# A helical minibinder against a DUF6916 domain

The starting design is an 83-residue minibinder that lays helices 2 and 3 across the strands and neighbouring loops of its target, a DUF6916 domain-containing protein from Gammaproteobacteria. All structures and binding outcomes here are computational estimates, and none has been measured.

Target sequence: MQDLRSLNHTEFARCLNQTFTLDPGVPDEVRAIPLVLIEVTEYGSGAAGPHRRQPFCVLFRGPALPVLPQRTYVIDHESLGRLELFLVPVGPDGQGMRYEAVFT

Starting binder sequence: MKSAAEIVREMAEEALKEFKEAVKKVKKGDKKYQQKLIEIRRAFFKEVMNEIEENPEEAEEIMEIFMKFHQRRAKLIKKYFSQ

The two are predicted to dock like this:
């Protein structure tokens, strides 16, 4: 399991437009849910200092339905490995439902 | 004089009001508001981080307000888009 506190926005930026796999952790017949990483946004003024990373968020697009509840999910990616991400639904964009994870 | 947490609480209420109106517009098919749903959250998050930086002694309370804002927003998304 990756330590989320050690990741920064550049590691996610290399994975833009790539598919991550969300494990719903529920019925055996439920297939893994694809999430496409569609945005990486760095926040803050650059005043985080050498001991703290800049806060950032990442935006995923998944299927329009069902809308996943706000919670922590296990998400896999070929190069980033297995992540536990707290995902919050943030509204559809006509191509699916978008979800955001915030890194502080 | 208002504390930083009270200021953030008021910001959260205004952001939720804006968010609810934007959700209604997206439900009606107004695609211009799809990005607005994200922008409201991101603007509020930026204000939350600014207040924590300026008032670190209130950081825990401010983060709780932000987490409640997430919960309230997620309920609106589910209400309008899960049907």
């Amino acid at each position: 399991m990756q330590d989320l506190r050690s990741l920064n926005h550049t590691e996610f930026a290399r994975c833009l437009n790539q598919t991550f796999t969300l494990d719903p952790g529920v019925p055996d017949e439920v297939r893994a849910i694809p999430l496409v990483l569609i945005e990486v946004t760095e926040y803050g003024s650059g005043a985080a200092g050498p001991h703290r990373r800049q806060p950032f968020c990442v935006l995923f697009r998944g299927p329009a339905l069902p809308v996943l509840p706000q919670r922590t999910y296990v998400i896999d990616h070929e190069s980033l490995g297995r992540l536990e991400l707290f995902l919050v639904p943030v509204g559809p964009d006509g191509q699916g439902m978008r979800y955001e994870a915030v890194f502080t | 004089m208002k504390s930083a947490a009270e200021i953030v609480r008021e910001m959260a209420e205004e952001a939720l009001k804006e968010f609810k109106e934007a959700v209604k517009k997206v439900k009606k098919g107004d695609k211009k508001y799809q990005q607005k749903l994200i922008e409201i959250r991101r603007a509020f998050f930026k204000e939350v981080m600014n207040e924590i930086e300026e008032n670190p002694e209130e950081a825990e309370e401010i983060m709780e307000i932000f987490m409640k804002f997430h919960q309230r927003r997620a309920k609106l998304i589910k209400k309008y888009f899960s049907q």

On binder helix 2, Arg41 and Arg42 face the target's acidic Glu39 and Glu100, with Ile38 and Phe45 making nonpolar contacts on either side. Helix 3 runs over the target's Phe86, Val88, Pro89 and Val90, and reaches Pro92 and Met97 through binder Phe81.

Mutations always refer to the binder. Each variant is built on the running best, initially the starting design, and compared with it.

## Helix 2 and the end of helix 3

The first variant is p.Arg42Glu + p.Phe81Ala. Arg42 forms salt bridges with target Glu39 and Glu100 and leans on Tyr43, while Phe81 covers target Pro92 and Met97. If both mutations are made, the binder is predicted to bind worse, and it cannot be placed reliably on the target. A glutamate facing two carboxylates would be repelled, and alanine gives up most of a hydrophobic surface, so either could be responsible.

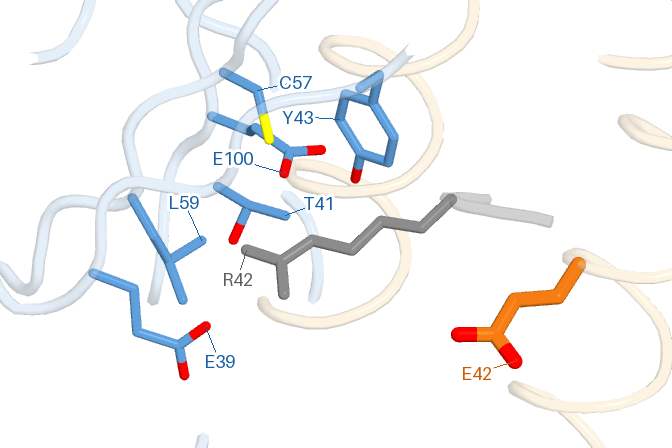
The p.Arg42Glu site near target Glu39, Tyr43 and Glu100, with the variant laid onto the earlier pose, the old side chain gray, the new one orange and target residues blue. Each close-up shows one of several predicted models, with close polar atoms joined by dashes; only those that persist from model to model count as bonds in the text.

The mutation p.Lys46Glu reverses the charge of a helix 2 residue that has no lasting contact with the target. Versus the running best, it is predicted to bind about equally well and is not kept. Glu46 also stays clear of the target, which probably explains the tolerance, although binder Phe45 picks up a contact with target Pro55.

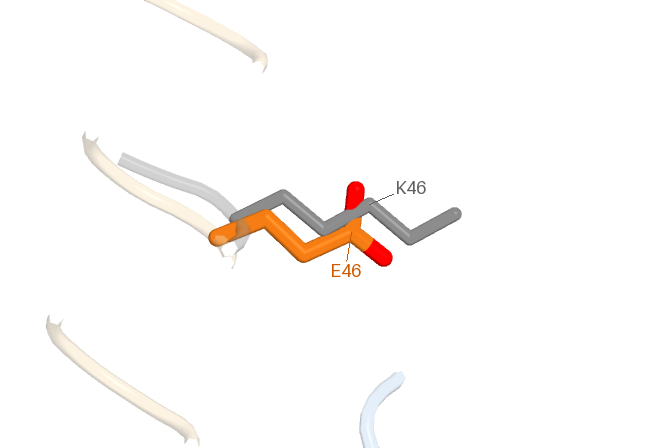
The p.Lys46Glu site, with no target residue close enough to be drawn.

In p.Ile38Val + p.Phe81Gly, both side chains shrink. Ile38 rests against target Leu59, Val90 and Arg98, and Phe81 against Pro92 and Met97. Once the pair is introduced, the predicted interaction weakens, with no dependable binding geometry. Both mutations remove nonpolar surface, and glycine can also loosen a helix, but their effects cannot be separated.

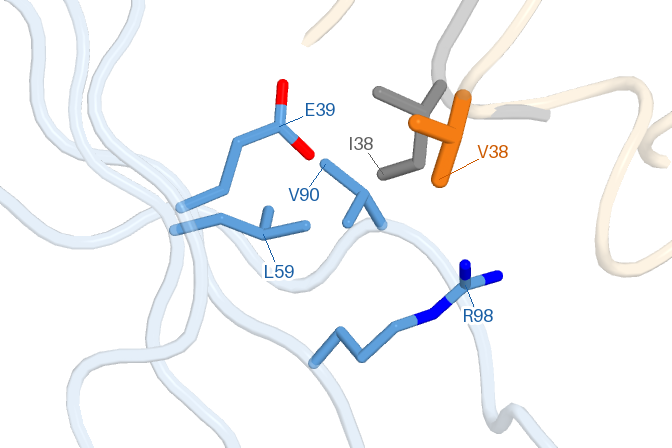
The p.Ile38Val site among target Leu59, Val90 and Arg98.

The variant p.Gln35Lys + p.Ile38Gln alters Ile38 again, along with Gln35, which only grazes target Glu39 and Arg98. If these mutations are made, the binder is expected to bind about as well as before, so neither is retained. Lys35 makes no persistent contact, while Gln38 hydrogen-bonds to target Glu39 and Arg98. Binder Arg41 gains a salt bridge to Glu39, but binder Gln34 loses its backbone hydrogen bond to Arg98, among other rearrangements. Position 38 borders both nonpolar and charged groups, so polar bonds may compensate for lost hydrophobic contact.

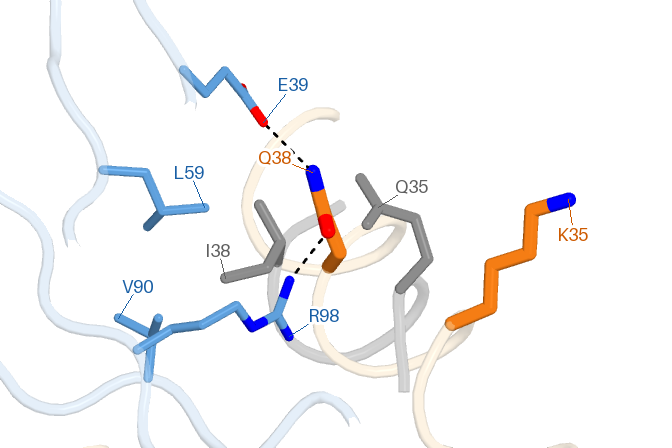
The p.Gln35Lys + p.Ile38Gln sites with target Glu39, Leu59, Val90 and Arg98.

## Around target Glu100 and the Pro92 loop

The mutation p.Arg41His replaces an arginine that lies along target Glu100 and forms a salt bridge with it. Versus the running best, it is predicted to bind better, and it becomes the new running best. His41 still sits against Glu100, now with a hydrogen bond, and binder Phe45 gains contacts with target Pro55 and Cys57. A compact ring may fit here more easily than a long, flexible arginine while still giving the carboxylate a partner.

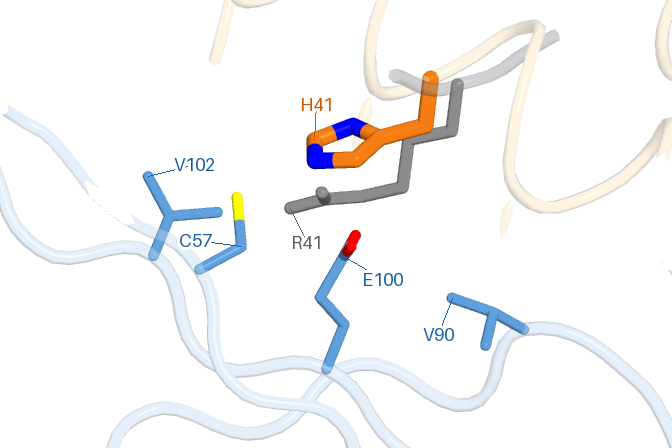
The p.Arg41His site beside target Glu100, Val90 and Val102.

Next comes p.Gln34Ser. Gln34 touches target Asp93 and makes a backbone hydrogen bond to Arg98. Once serine is introduced, the modelled interaction persists essentially unaltered, and Gln34 is kept. Ser34 preserves the bond to Arg98 and trades the Asp93 contact for a hydrogen bond to the backbone of target Pro92, apparently an even exchange.

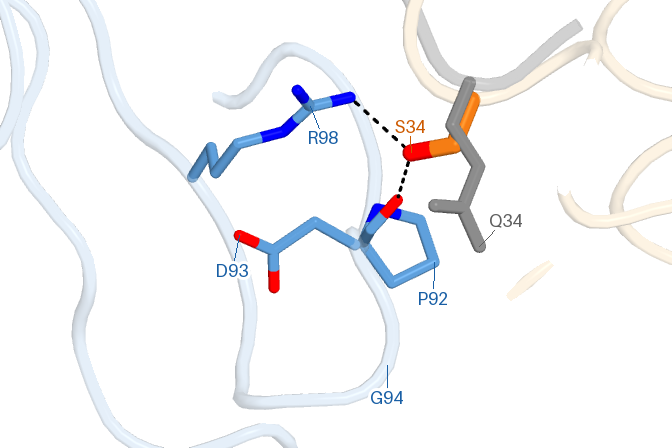
The p.Gln34Ser site near target Pro92, Asp93 and Arg98.

The variant p.Phe66Leu + p.Phe81Thr replaces two aromatic residues on helix 3. Phe66 contacts target Val102, and Phe81 contacts Pro92 and Met97. If both are replaced, the binder is predicted to bind far worse, and its position on the target becomes uncertain. Smaller side chains may leave these nonpolar patches poorly covered, though the loss cannot be assigned to either one.

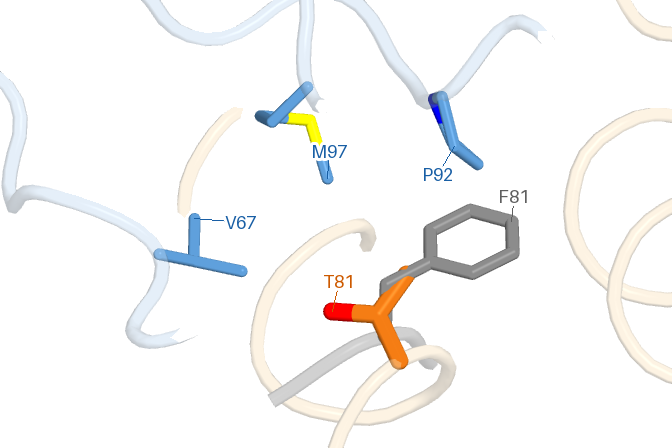
The p.Phe81Thr site with target Val67, Pro92 and Met97.

In p.His41Asn + p.Glu53Asn, two hydrogen-bonding residues change: His41 pairs with target Glu100, and Glu53 with target Ser45. Versus the running best, the variant is predicted to bind about equally well and is set aside. Asn41 maintains the bond to Glu100, suggesting that a neutral donor is sufficient there. Asn53 has no stable contact, and binder Phe45, Met49 and Ala74 lose their contacts with target Cys57, Thr104 and Gln70, respectively, at no evident net cost.

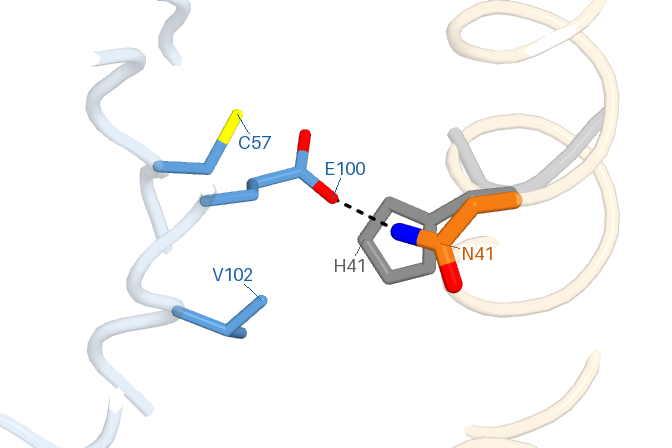
The p.His41Asn site beside target Glu100, Cys57 and Val102.

## The Glu39 strand and the middle of helix 3

The variant p.Arg42Val + p.Gln83Glu changes a central residue and the binder's last one. In the running best, Arg42 bridges target Glu39 and Glu100, hydrogen-bonds to Thr41 and Tyr43, and lies against the latter. Gln83 merely brushes target Leu65. Once both mutations are introduced, the predicted interaction weakens sharply, and no trustworthy arrangement emerges. Losing Arg42 is the likelier cause, since valine can make none of its polar bonds, but the added negative charge may contribute.

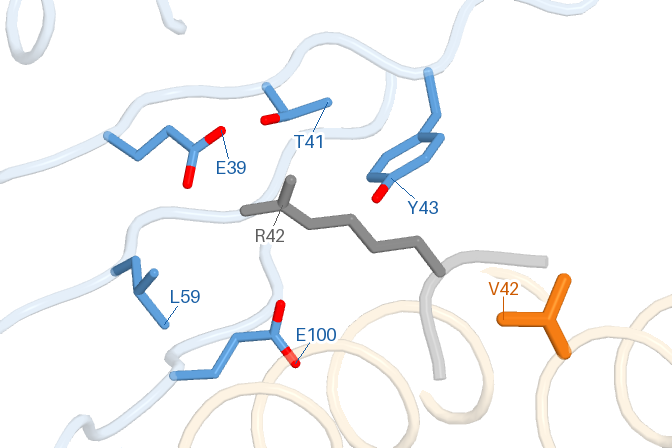
The p.Arg42Val site, with the variant laid onto the earlier pose, near target Glu39, Thr41, Tyr43 and Glu100.

On helix 3, p.His70Gln + p.Arg73Gln replaces His70, which contacts target Val88, and Arg73, which lies over target Val90 and forms a salt bridge with Glu100. If these mutations are made, the binder is predicted to bind far better, and both are carried forward. Binder Gln70 keeps the Val88 contact, Gln73 only skims target Val88, Pro89 and Val90, and binder Met67 leaves target Phe86. The contacts do not explain the gain. Neutral amides may suit this largely nonpolar strand better, but neither mutation is tested alone.

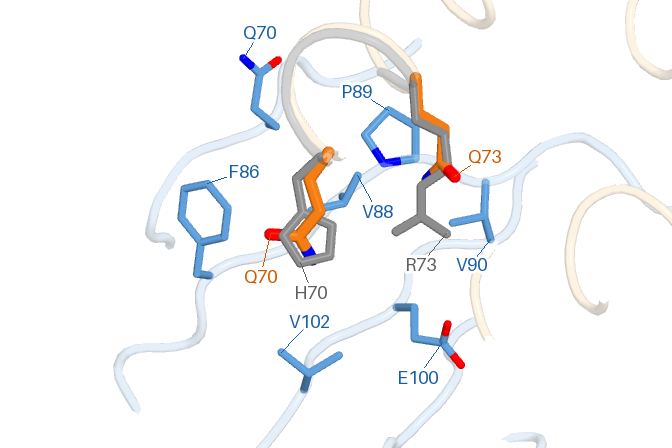
The p.His70Gln + p.Arg73Gln sites over target Val88, Pro89, Val90 and Glu100.

The variant p.Arg42Ile + p.Phe81Trp changes the arginine bridging target Glu39 and Glu100 and enlarges the ring over target Pro92 and Met97. Versus the running best, it is predicted to bind far worse, without a well-defined placement. Isoleucine offers the carboxylates no partner, and tryptophan may be too bulky for its site.

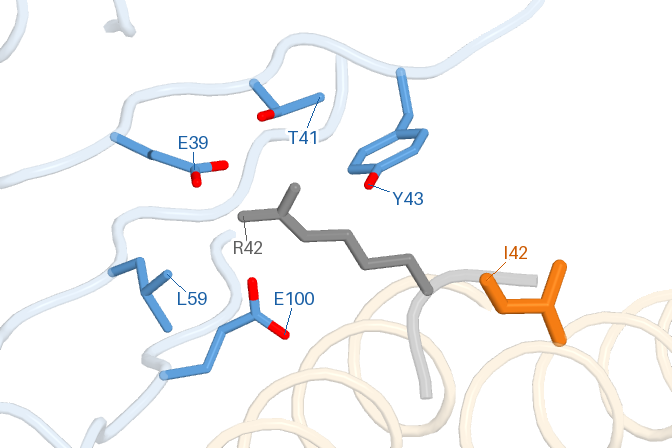
The p.Arg42Ile site, with the variant laid onto the earlier pose, near target Glu39, Tyr43 and Glu100.

In p.Arg42Tyr + p.Ile77Ser, the same arginine changes along with Ile77, which nestles against target Pro89, Val90, Gly91 and Met97. Once the pair is introduced, the computed interaction weakens greatly, and the binding geometry is again unresolved. Tyrosine lacks the positive charge, and serine is small and polar for such a hydrophobic patch. Every variant lacking Arg42 fares poorly, which suggests that its charge matters, although each carries a second mutation.

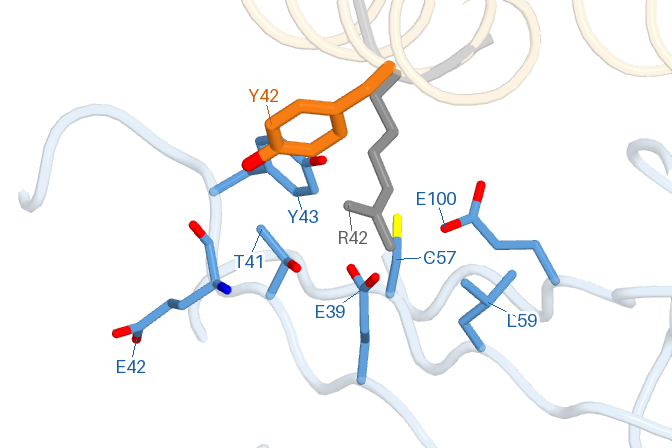
The p.Arg42Tyr site, with the variant laid onto the earlier pose, near target Glu39, Tyr43 and Glu100.

## The Tyr43 region and the helix 3 face

The variant p.Phe45Lys + p.Ile77Val alters two hydrophobic residues. Phe45 touches target Tyr43, Pro55, Cys57, Val102 and Thr104, while Ile77 occupies the patch around target Pro89 and Met97. If both mutations are made, the binder is predicted to bind better, and this becomes the running best.

Lys45 lies along target Thr41 and Glu100, forming a salt bridge with the latter, and Val77 retains the partners of Ile77. The whole binder shifts: its Gln34 and Leu37 meet target Pro92, and its Ile38 moves from Leu59 to Asp93. The backbone bond from Gln34 to target Arg98 is lost, as is the contact between binder Val26 and Pro92. The new charge pair and the reseating may both help, but neither mutation can be credited alone.

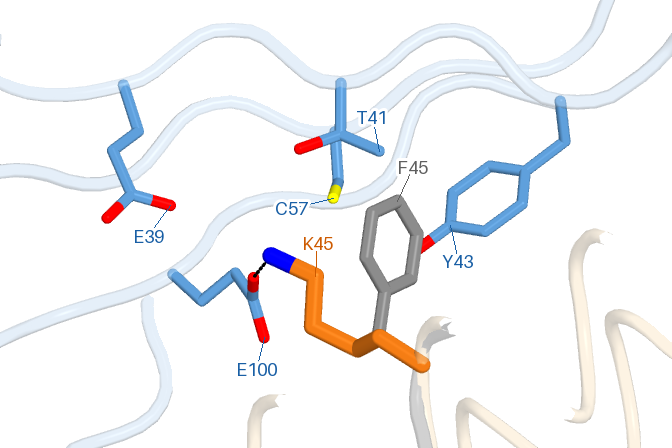
The p.Phe45Lys site, with the old binder laid onto the new pose, near target Thr41, Tyr43 and Glu100.

The mutation p.Glu53Asp shortens a side chain that now hydrogen-bonds to both the backbone and the side chain of target Ser45. Once it is introduced, the predicted interaction weakens markedly. Asp53 holds no lasting contact, the binder shifts, and its Gln34, Leu37 and Ile38 lose their hold on target Pro92 and Asp93. Aspartate is probably too short to reach Ser45. The earlier Asn53 variant also lost that contact yet was tolerated, so the reach may matter only in the newer pose, or the accompanying mutation may have masked the cost.

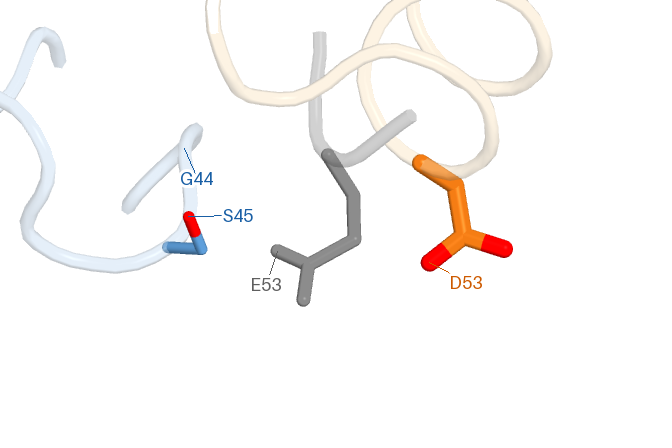
The p.Glu53Asp site beside target Gly44 and Ser45.

With p.Met67Leu, a branched side chain replaces a methionine that spans target Val102 and Thr104. If this mutation is made, the binder is expected to bind worse, so Met67 stays. Leu67 touches only Val102, while binder Gln34 and Lys78 lose contact with target Pro92 and Val67, respectively. Methionine's length and flexibility probably suit this surface better.

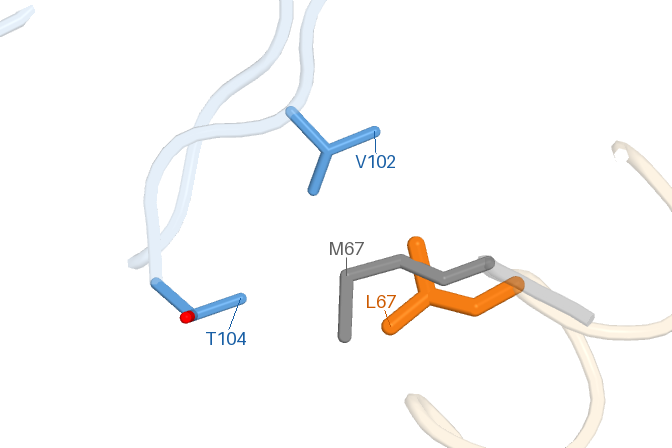
The p.Met67Leu site next to target Val102 and Thr104.

In p.Gln71Glu + p.Gln83Asn, two glutamines change. Binder Gln71 rests on target Gln70 and makes a backbone hydrogen bond with it, while Gln83 has only glancing contact with target Leu65. Versus the running best, the variant is predicted to bind far worse. Glu71 scarcely meets target Gln70, binder Lys78 loses target Val67, and Asn83 remains as marginal as its predecessor. This points to the new charge at position 71, though the mutations are not separated.

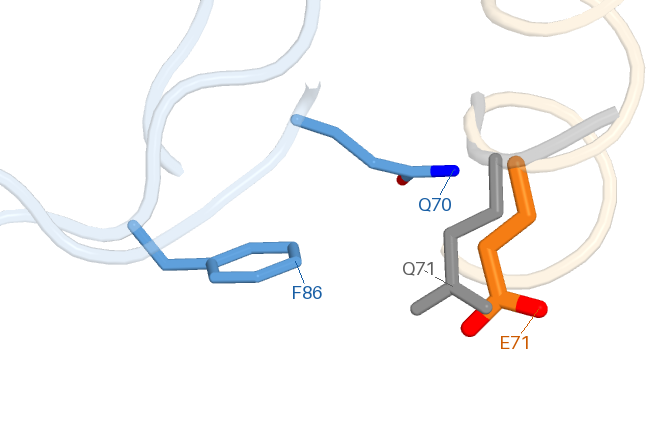
The p.Gln71Glu site near target Gln70 and Phe86.

## The final interface

The best design overall carries p.Arg41His + p.Phe45Lys + p.His70Gln + p.Arg73Gln + p.Ile77Val. It is predicted to bind far better than the starting design, with a confidently modelled interface.

Final binder sequence: MKSAAEIVREMAEEALKEFKEAVKKVKKGDKKYQQKLIEIHRAFKKEVMNEIEENPEEAEEIMEIFMKFQQRQAKLVKKYFSQ

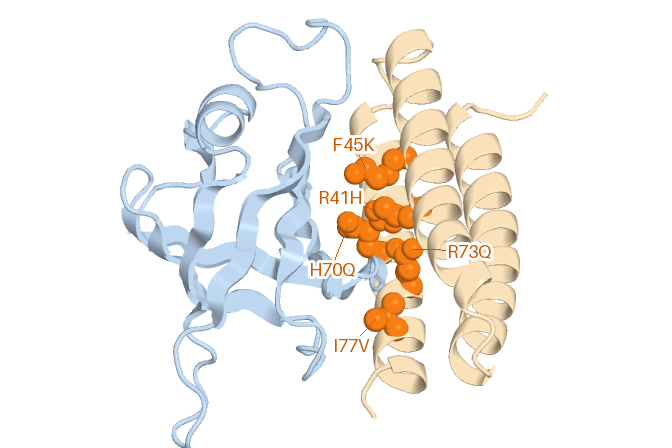
The final complex, with the target pale blue, the binder pale orange and side chains that differ from the start shown as orange spheres.

The predictions favor a polar centre facing the target's acidic strands. Binder Arg42 and Lys45 supply positive charges for Glu39 and Glu100, while binder His41 and Gln70 hydrogen-bond to Glu100. More charge is not always preferred, since histidine outperforms arginine at position 41, and the glutamine pair at 70 and 73 outperforms histidine and arginine.

Around that centre, the predictions favor hydrophobic cover. Binder Val48, Met49, Ile52, Met63 and Phe66 surround target Tyr43, and a flexible Met67 spans Val102 and Thr104. Binder Val77 fills the patch at target Pro89 and Met97, while Leu37 and Phe81 meet Pro92. At the edges, the final pose prefers a full-length glutamate at position 53 for target Ser45 and, probably, a neutral glutamine at 71 for target Gln70.

The predictions argue against shortening Glu53 in this pose or exchanging Met67 for leucine. On evidence from paired mutations only, they also discourage replacing Arg42 or Phe81, putting serine at 77, or placing a negative charge at 71.